User: The target is a secreted protein from Allokutzneria, or possibly one domain of it: MRKQATVLGLAAVIAGATFLAPGTALASTQNCQTHSNGKVCAHKTGNNIEITYSKTGGGEVWVKLGYRQGTAYKFDNTYMPVRSGQSRTVKLPFSAVRNTCVQGAVLPEGSAVANALKSKSFACS

The starting design is a 90-residue minibinder: MSKKLRKELIDELIKFFDKNIKDKKILKKIKKSLKKLKKSKYYKSKGFSEDRFWQALVDLLKENGFDYSNIEREMYKIFRKYFKKDKKAQ

A model of the two together, with the target as the first chain:
């Protein structure tokens, strides 16, 4: 049984199985917040944060995925297209800061950073 | 996606990356992974989807340090063409 279907990116080059998608939605199901056209989830994994946007309505949008730590945002440097019924995930370097909450964030193209769609807060202590 | 369409998509992506990735070391690694995918029986399953393949392709590029931001729209157009054909064939 191969539970090593890789969390995004770690084994994509090495094993063909990575193109079957990592075999679980486990990385995508924590600290979730539902918005009108999709759900934003995020969680810490080692020295990284994983952010997932699962679009459930509306038309195709291009989004950057990232996080907010305290008042600072950090986003992946590229947009990805997402349509209703699809999900997008990124894994970013992340270091926790004492007493500083974190949220996943999804920035639609053309939107102000302050309006980014956010997950529930976590890792606050 | 049918085996034929998967092979055609991967062949077109390889040609696209030949034109658009100048770093030969990165290009070689990306092509090696795509060629493995072309032959893999695990990507024949009915669980193979546009969503999963796009995400995996993006991850492959990032892992190899390639900034695809200036070619992402063209890459997507290629990708969409083959998944539209796949829906017609099913």
């Amino acid at each position: 049984m191969r539970k090593q279907a890789t969390v995004l990116g770690l084994a994509a080059v090495i094993a063909g199985a990575t193109f079957l998608a990592p075999g679980t939605a486990l990385a995508s199901t924590q600290n979730c917040q539902t918005h009108s056209n999709g759900k934003v989830c995020a969680h810490k994994t080692g020295n990284n944060i994983e952010i997932t946007y699962s679009k459930t309505g509306g038309g195709e949008v291009w989004v950057k995925l990232g996080y907010r730590q305290g008042t600072a945002y950090k986003f992946d440097n590229t947009y990805m297209p997402v349509r209703s019924g699809q999900s997008r995930t990124v894994k970013l370097p992340f270091s926790a800061v004492r007493n500083t909450c974190v949220q996943g964030a999804v920035l639609p193209e053309g939107s102000a950073v302050a309006n980014a769609l956010k997950s529930k807060s976590f890792a606050c202590s | 996606m049918s085996k034929k369409l998967r092979k055609e998509l991967i062949d077109e992506l390889i040609k696209f990356f030949d034109k658009n990735i100048k770093d030969k070391k990165i290009l070689k690694k990306i092509k090696k992974s795509l060629k493995k995918l072309k032959k893999s029986k695990y990507y024949k399953s009915k669980g193979f989807s546009e969503d999963r393949f796009w995400q995996a392709l993006v991850d492959l590029l990032k892992e190899n340090g390639f900034d695809y931001s200036n070619i992402e729209r063209e890459m997507y157009k290629i990708f969409r063409k083959y998944f539209k054909k796949d829906k017609k064939a099913q």

How does it sit?

Reply: Every structure and binding outcome here is computed rather than measured. The binder's third helix lies against target strands, with Asp51, Trp54 and Gln55 meeting the target's Pro81 and Gln86 to Thr89. Its fourth helix covers the target's Trp62, while Leu37, Tyr43, Phe53 and Ala56 gather around the target's Phe19.

User: Would Asp51→Glu make a stronger or weaker predicted binder?

Reply: Weaker. Asp51 touches the target's Gln86, hydrogen-bonds to the Ser87 backbone and forms a salt bridge with Arg88. Glutamate yields no reliable pose. The charge is unchanged, so the extra length may be the problem.

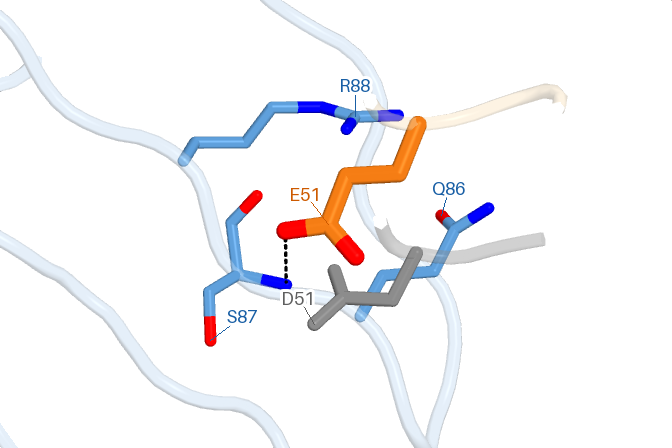
Asp51→Glu by the target's Gln86, Ser87 and Arg88, with the old side chain gray, the new one orange and target residues blue. Here and below, any dashes link polar atoms that lie close in one sampled model; the discussion ignores those that don't recur across predictions.

User: Does Lys62→Ala leave predicted binding intact?

Reply: No, it impairs it. The binder's Lys62 pairs with the target's Asp76. Alanine cannot make that salt bridge, and the complex can no longer be placed with confidence.

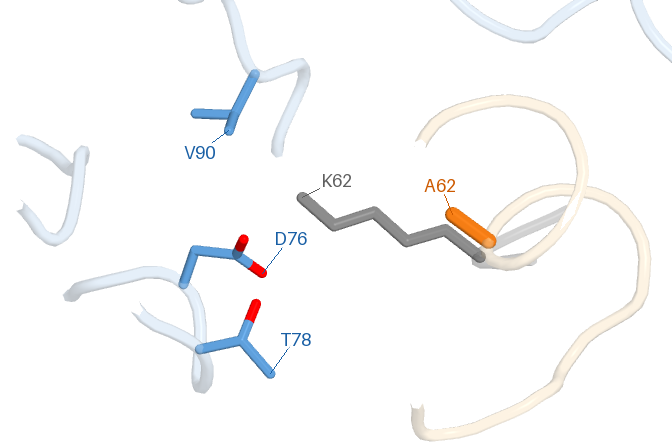
Lys62→Ala, laid onto the earlier pose, with the target's Asp76, Thr78 and Val90.

User: Is Glu72→Ile a predicted upgrade?

Reply: Yes, and it becomes the baseline. Glutamate in the fourth helix rests on the target's Trp62; isoleucine touches both Trp62 and Thr78. The binder shifts, and its Tyr68 loses a hydrogen bond to Thr78. Removing a charge from beside the aromatic ring plausibly outweighs that.

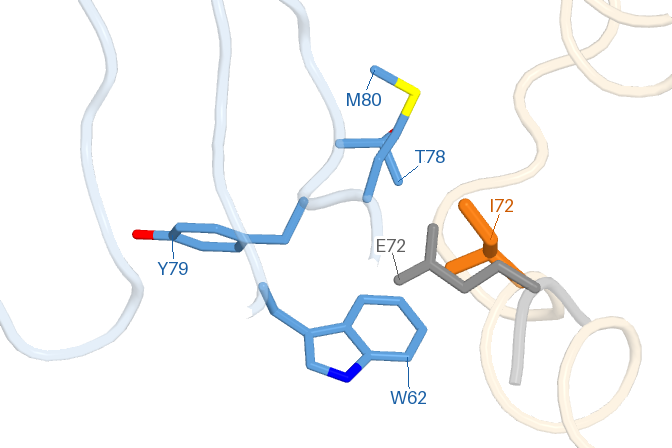
Glu72→Ile with the target's Trp62, Thr78, Tyr79 and Met80.

User: Is the Gly47→Asp design expected to bind more tightly than the baseline?

Reply: No, about as tightly, so the baseline stands. The pose moves, but neither residue at this binder loop position holds a lasting contact with the target.

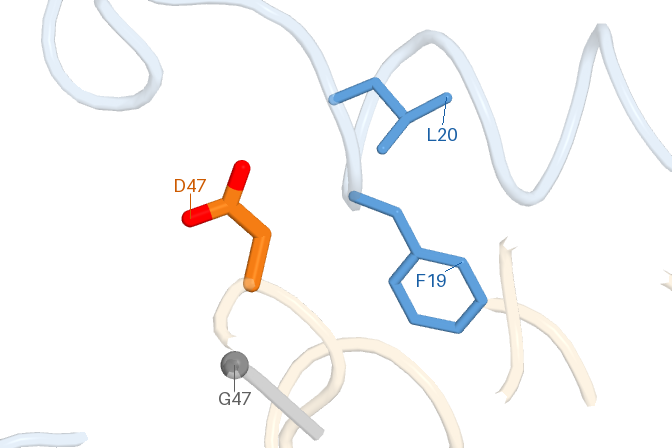
Gly47→Asp with the target's Phe19 and Leu20.

User: With Arg73→Asn, is predicted binding stronger or weaker?

Reply: Weaker. Arg73 lies against the target's Trp62 and forms a salt bridge with Glu109. Short, neutral asparagine only grazes Trp62 and loses the bridge. The binder's Phe53 and Ala56 also slip off the target's Phe19.

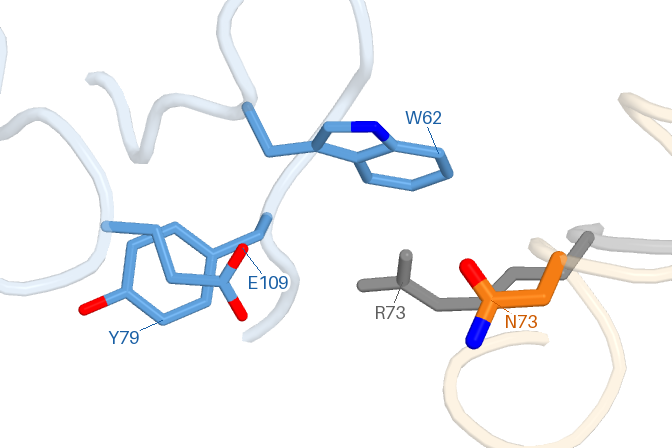
Arg73→Asn with the target's Trp62, Tyr79 and Glu109.

User: Does modelled binding survive Lys62→Leu?

Reply: It suffers. The salt bridge to the target's Asp76 disappears, leucine finds no stable partner, and the same Phe19 contacts go. Taken with alanine, this suggests the position needs its charge more than bulk.

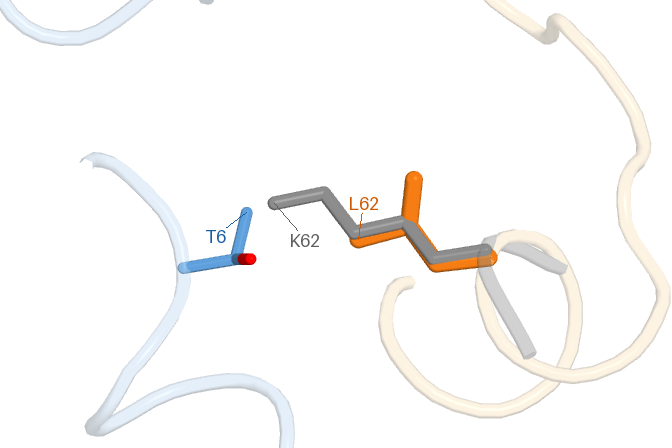
Lys62→Leu, with the old binder laid onto the new pose, and the target's Thr6.

User: Do the predictions make Glu50→Trp an upgrade?

Reply: No, a downgrade. Glu50, in the third helix, pairs with the target's Arg83, whereas tryptophan settles against nothing. The shifted binder also loses packing on the target's Phe19 and Thr78.

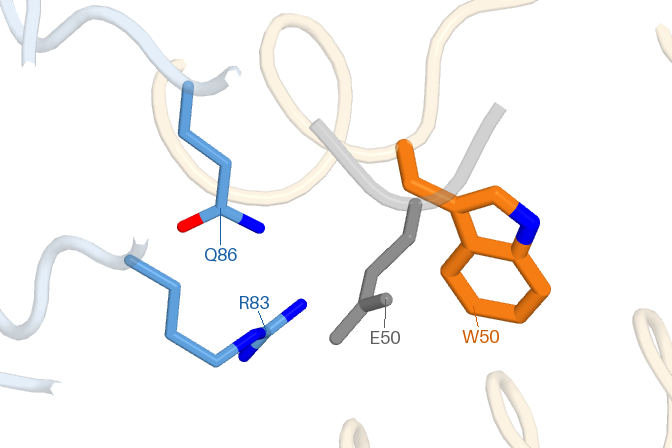
Glu50→Trp with the target's Arg83 and Gln86.

User: Does Glu50→Ala give a tighter predicted complex than the baseline?

Reply: No, a looser one. The bridge to the target's Arg83 goes again, and the binder's Ser69 leaves the target's Thr78. Since small and large replacements both fall short, the missing negative charge is the likely cause.

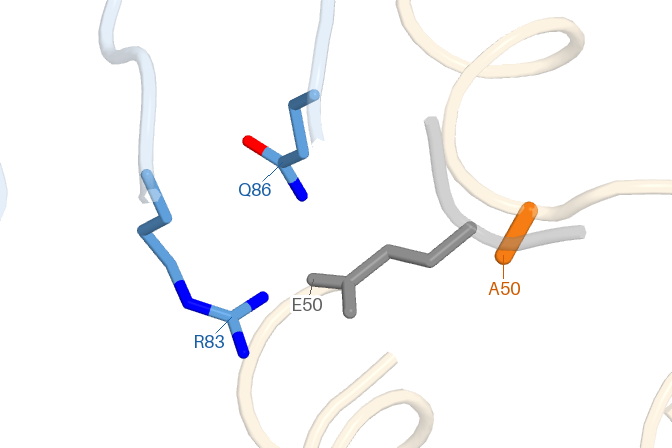
Glu50→Ala with the target's Arg83 and Gln86.

User: Would you expect a stronger or weaker binder from Asp51→Tyr?

Reply: Weaker. Tyrosine still touches the target's Gln86 but gives up aspartate's salt bridge to Arg88, and packing on the target's Phe19 and Thr78 thins. The ring seems a poor substitute for a compact polar group.

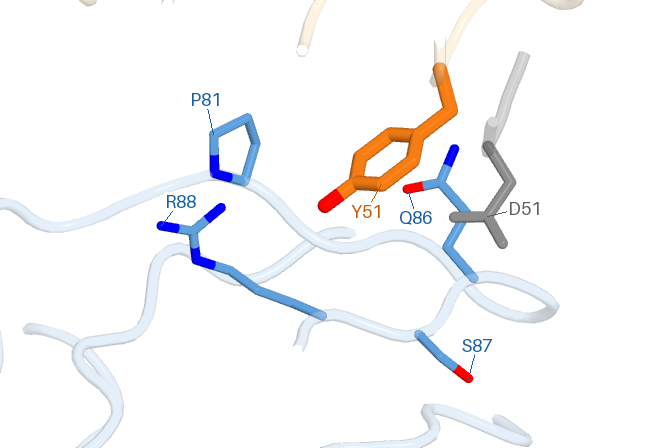
Asp51→Tyr with the target's Pro81, Gln86, Ser87 and Arg88.

User: Does Arg73→Lys preserve predicted binding?

Reply: No, it weakens it. Lysine keeps the positive charge and the contact with the target's Trp62, yet loses the bridge to Glu109. Arginine's longer reach and broad guanidinium group may be needed to engage both.

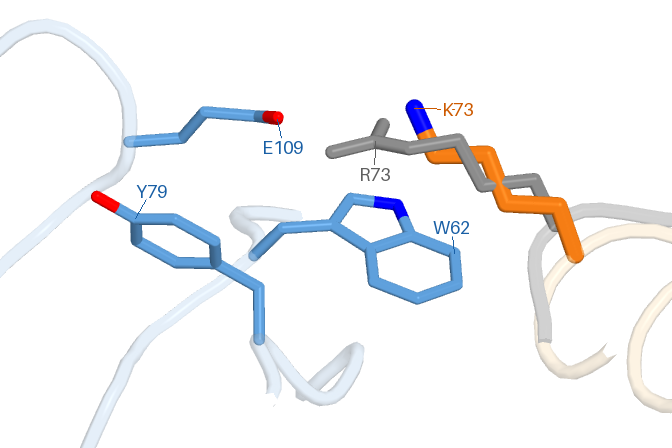
Arg73→Lys with the target's Trp62, Tyr79 and Glu109.

User: Is Leu37→His an upgrade in the models?

Reply: More of a sidegrade, and it is not kept. Leu37, in the second helix, only brushes the target's Ile14 and Phe19, and histidine makes no consistent contact. The binder's Phe53 and Ala56 leave Phe19 here too, so those contacts appear dispensable.

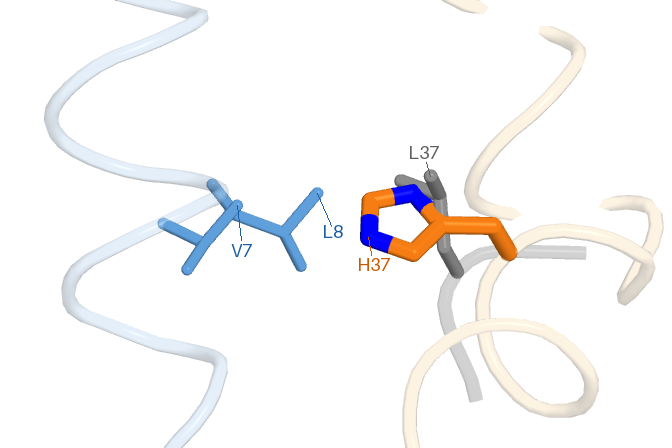
Leu37→His, with the old binder laid onto the new pose, and the target's Val7 and Leu8.

User: Should the Arg73→Tyr design bind more tightly than the baseline?

Reply: No, less tightly by prediction. Tyrosine rests on the target's Trp62, as arginine does, but forms no salt bridge with Glu109. That loss is common to all three replacements and probably explains them.

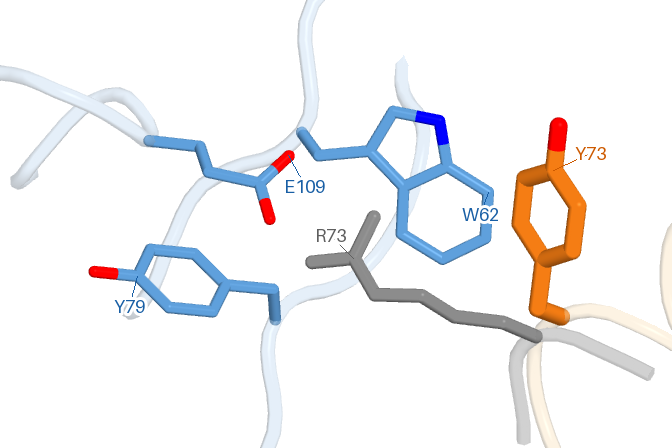
Arg73→Tyr with the target's Trp62, Tyr79 and Glu109.

User: Is the computed binding stronger or weaker with Glu63→Asp?

Reply: Neither, so the baseline is unchanged. Glu63, in the third helix, has no regular partner, and aspartate just skims the target's Ala5. The binder's Arg80 gains contact with the target's Arg83 while Phe53 leaves the target's Phe19, with little net effect.

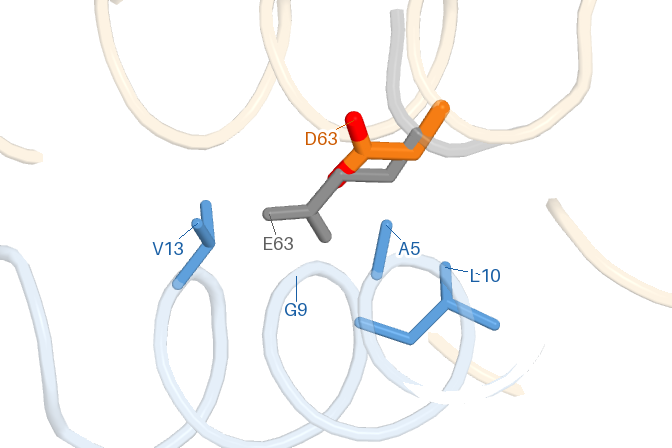
Glu63→Asp with the target's Ala5, Gly9, Leu10 and Val13.

User: Does Trp54→Phe leave predicted binding intact?

Reply: Yes, and it improves it, making this the baseline. Tryptophan touches the target's Pro81 and Arg88; phenylalanine keeps only Pro81. The binder's Phe53 and Ala56 leave the target's Phe19, but the backbone of its Asp51 gains a hydrogen bond to Arg88. The smaller ring may let the helix seat better.

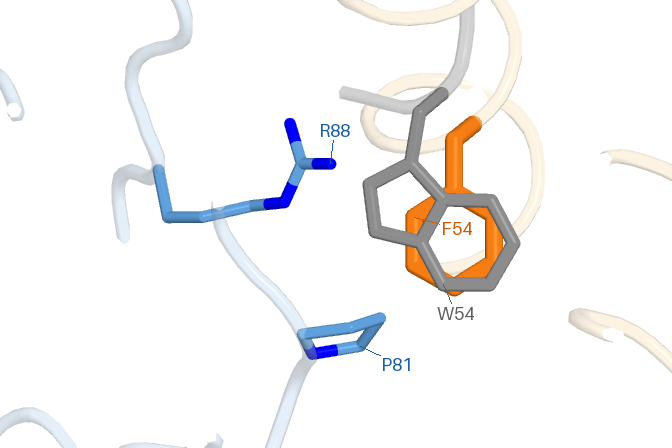
Trp54→Phe with the target's Pro81 and Arg88.

User: Would Leu34→Ile count as a predicted upgrade?

Reply: No, a downgrade. Leu34, in the second helix, lightly touches the target's Leu10 and isoleucine does not, while the binder's Tyr68 gains a hydrogen bond to the target's Asp76. These small changes don't clearly explain the result.

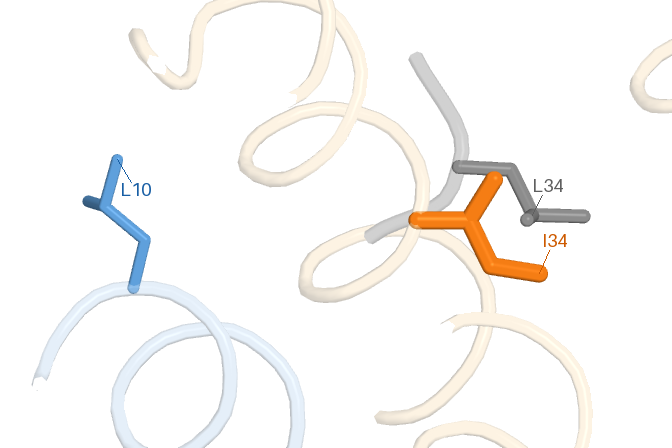
Leu34→Ile with the target's Leu10.

User: Is Asp51→Leu predicted to bind more tightly than the baseline?

Reply: No, far less tightly. Leucine keeps the contact with the target's Gln86 but loses both the salt bridge and the backbone hydrogen bond to Arg88. The binder's Phe54, Gln55 and Val58 move onto the target's Met80, and Ile72 leaves the target's Thr78. The new packing apparently cannot replace the polar bonds.

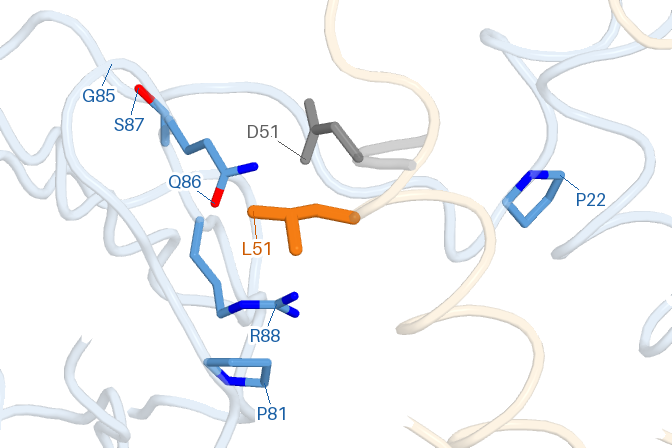
Asp51→Leu with the target's Pro22, Pro81, Gly85, Gln86, Ser87 and Arg88.

User: Does Phe54→Tyr make the modelled binder stronger or weaker?

Reply: Much weaker. Tyrosine adds contact with the target's Arg88 to that with Pro81, but the binder's Asp51 loses its backbone hydrogen bond to Arg88. That bond is also absent with tryptophan, so a larger ring bearing a polar group may disturb the fit, though the contacts don't explain so large a drop.

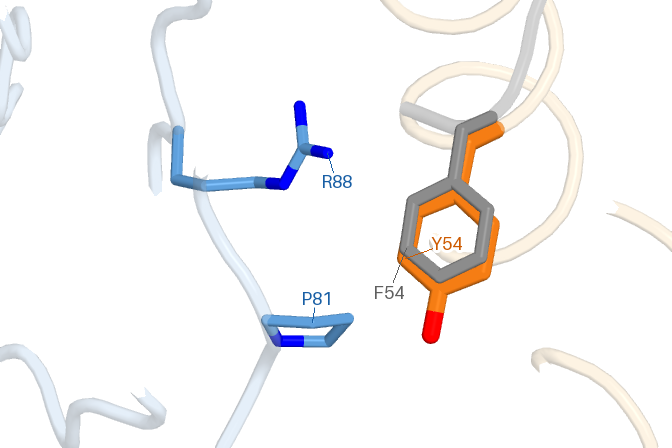
Phe54→Tyr with the target's Pro81 and Arg88.

User: Does predicted binding hold up with Ile72→Ala?

Reply: Yes, it is essentially untouched, and isoleucine stays. Ile72 sits against the target's Trp62, Thr78 and Met80, while alanine only grazes Trp62, Thr78 and Tyr79. Perhaps in compensation, the binder's Val58 reaches Met80 and its Ser69 hydrogen-bonds to Thr78 and the target's Asn77 backbone. Shedding glutamate may matter more here than adding bulk.

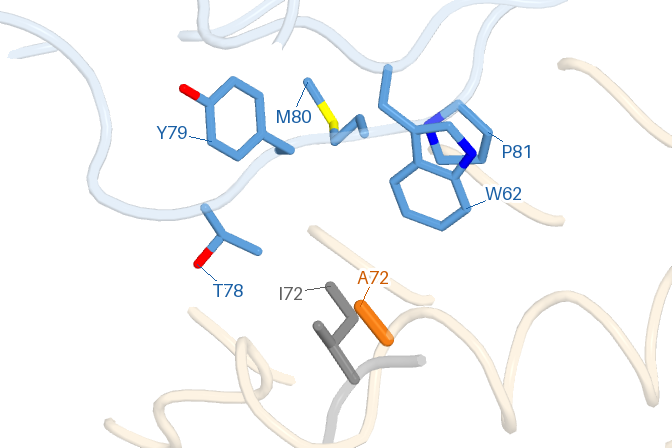
Ile72→Ala with the target's Trp62, Thr78, Tyr79, Met80 and Pro81.

User: Is Asp51→Asn an upgrade, going by the predictions?

Reply: Yes, and it becomes the baseline. Asparagine stays on the target's Gln86 and hydrogen-bonds to the Ser87 backbone and to Arg88, replacing aspartate's salt bridge and backbone bond. The binder's Phe54 also settles against Arg88. Short length and hydrogen bonding seem to count for more than charge.

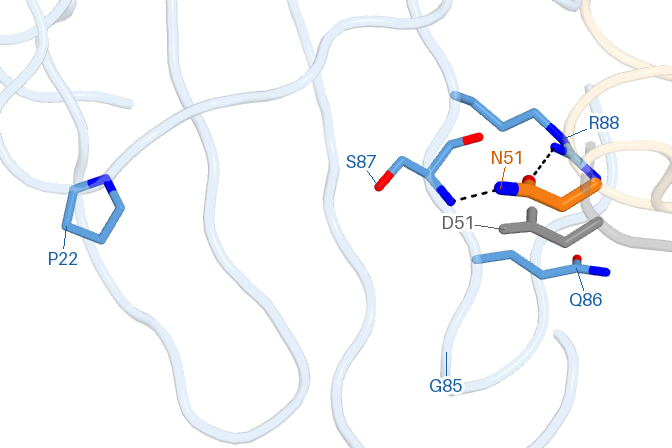
Asp51→Asn with the target's Pro22, Gly85, Gln86, Ser87 and Arg88.

User: Which design is best overall?

Reply: The one carrying Glu72→Ile + Trp54→Phe + Asp51→Asn, predicted to bind far better than the start, with a confidently modelled interface: MSKKLRKELIDELIKFFDKNIKDKKILKKIKKSLKKLKKSKYYKSKGFSENRFFQALVDLLKENGFDYSNIIREMYKIFRKYFKKDKKAQ

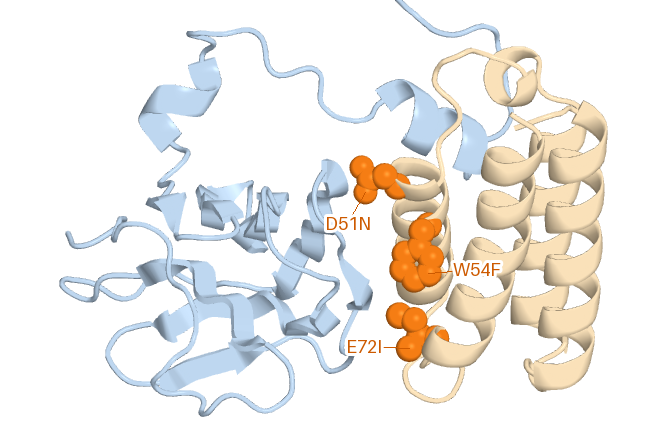
The final complex, with the target pale blue, the binder pale orange and the side chains that differ from the start as orange spheres.

User: What does this target want from a binder?

Reply: The predictions favor a short hydrogen-bonding residue at binder position 51, best asparagine, facing the target's Gln86 to Arg88. They favor phenylalanine at 54 against the target's Pro81 and Arg88, and a nonpolar residue at 72 beside its Trp62. The binder's Glu50, Lys62 and Arg73 are worth keeping for their salt bridges to the target's Arg83, Asp76 and Glu109.

The binder's Gln55 and Tyr76, never varied, also engage the target's Thr89 and its Glu60, Trp62, Pro81 and Arg83, respectively. The binder's Leu34, preferred over isoleucine, joins nonpolar packing on the target helix from Leu10 to Ala15. Binder positions 37, 47 and 63 tolerate the edits tried.

The predictions argue against longer or greasy side chains at 51, tyrosine or tryptophan at 54, glutamate at 72, and giving up the salt bridges at 50, 62 or 73, even by swapping arginine for lysine.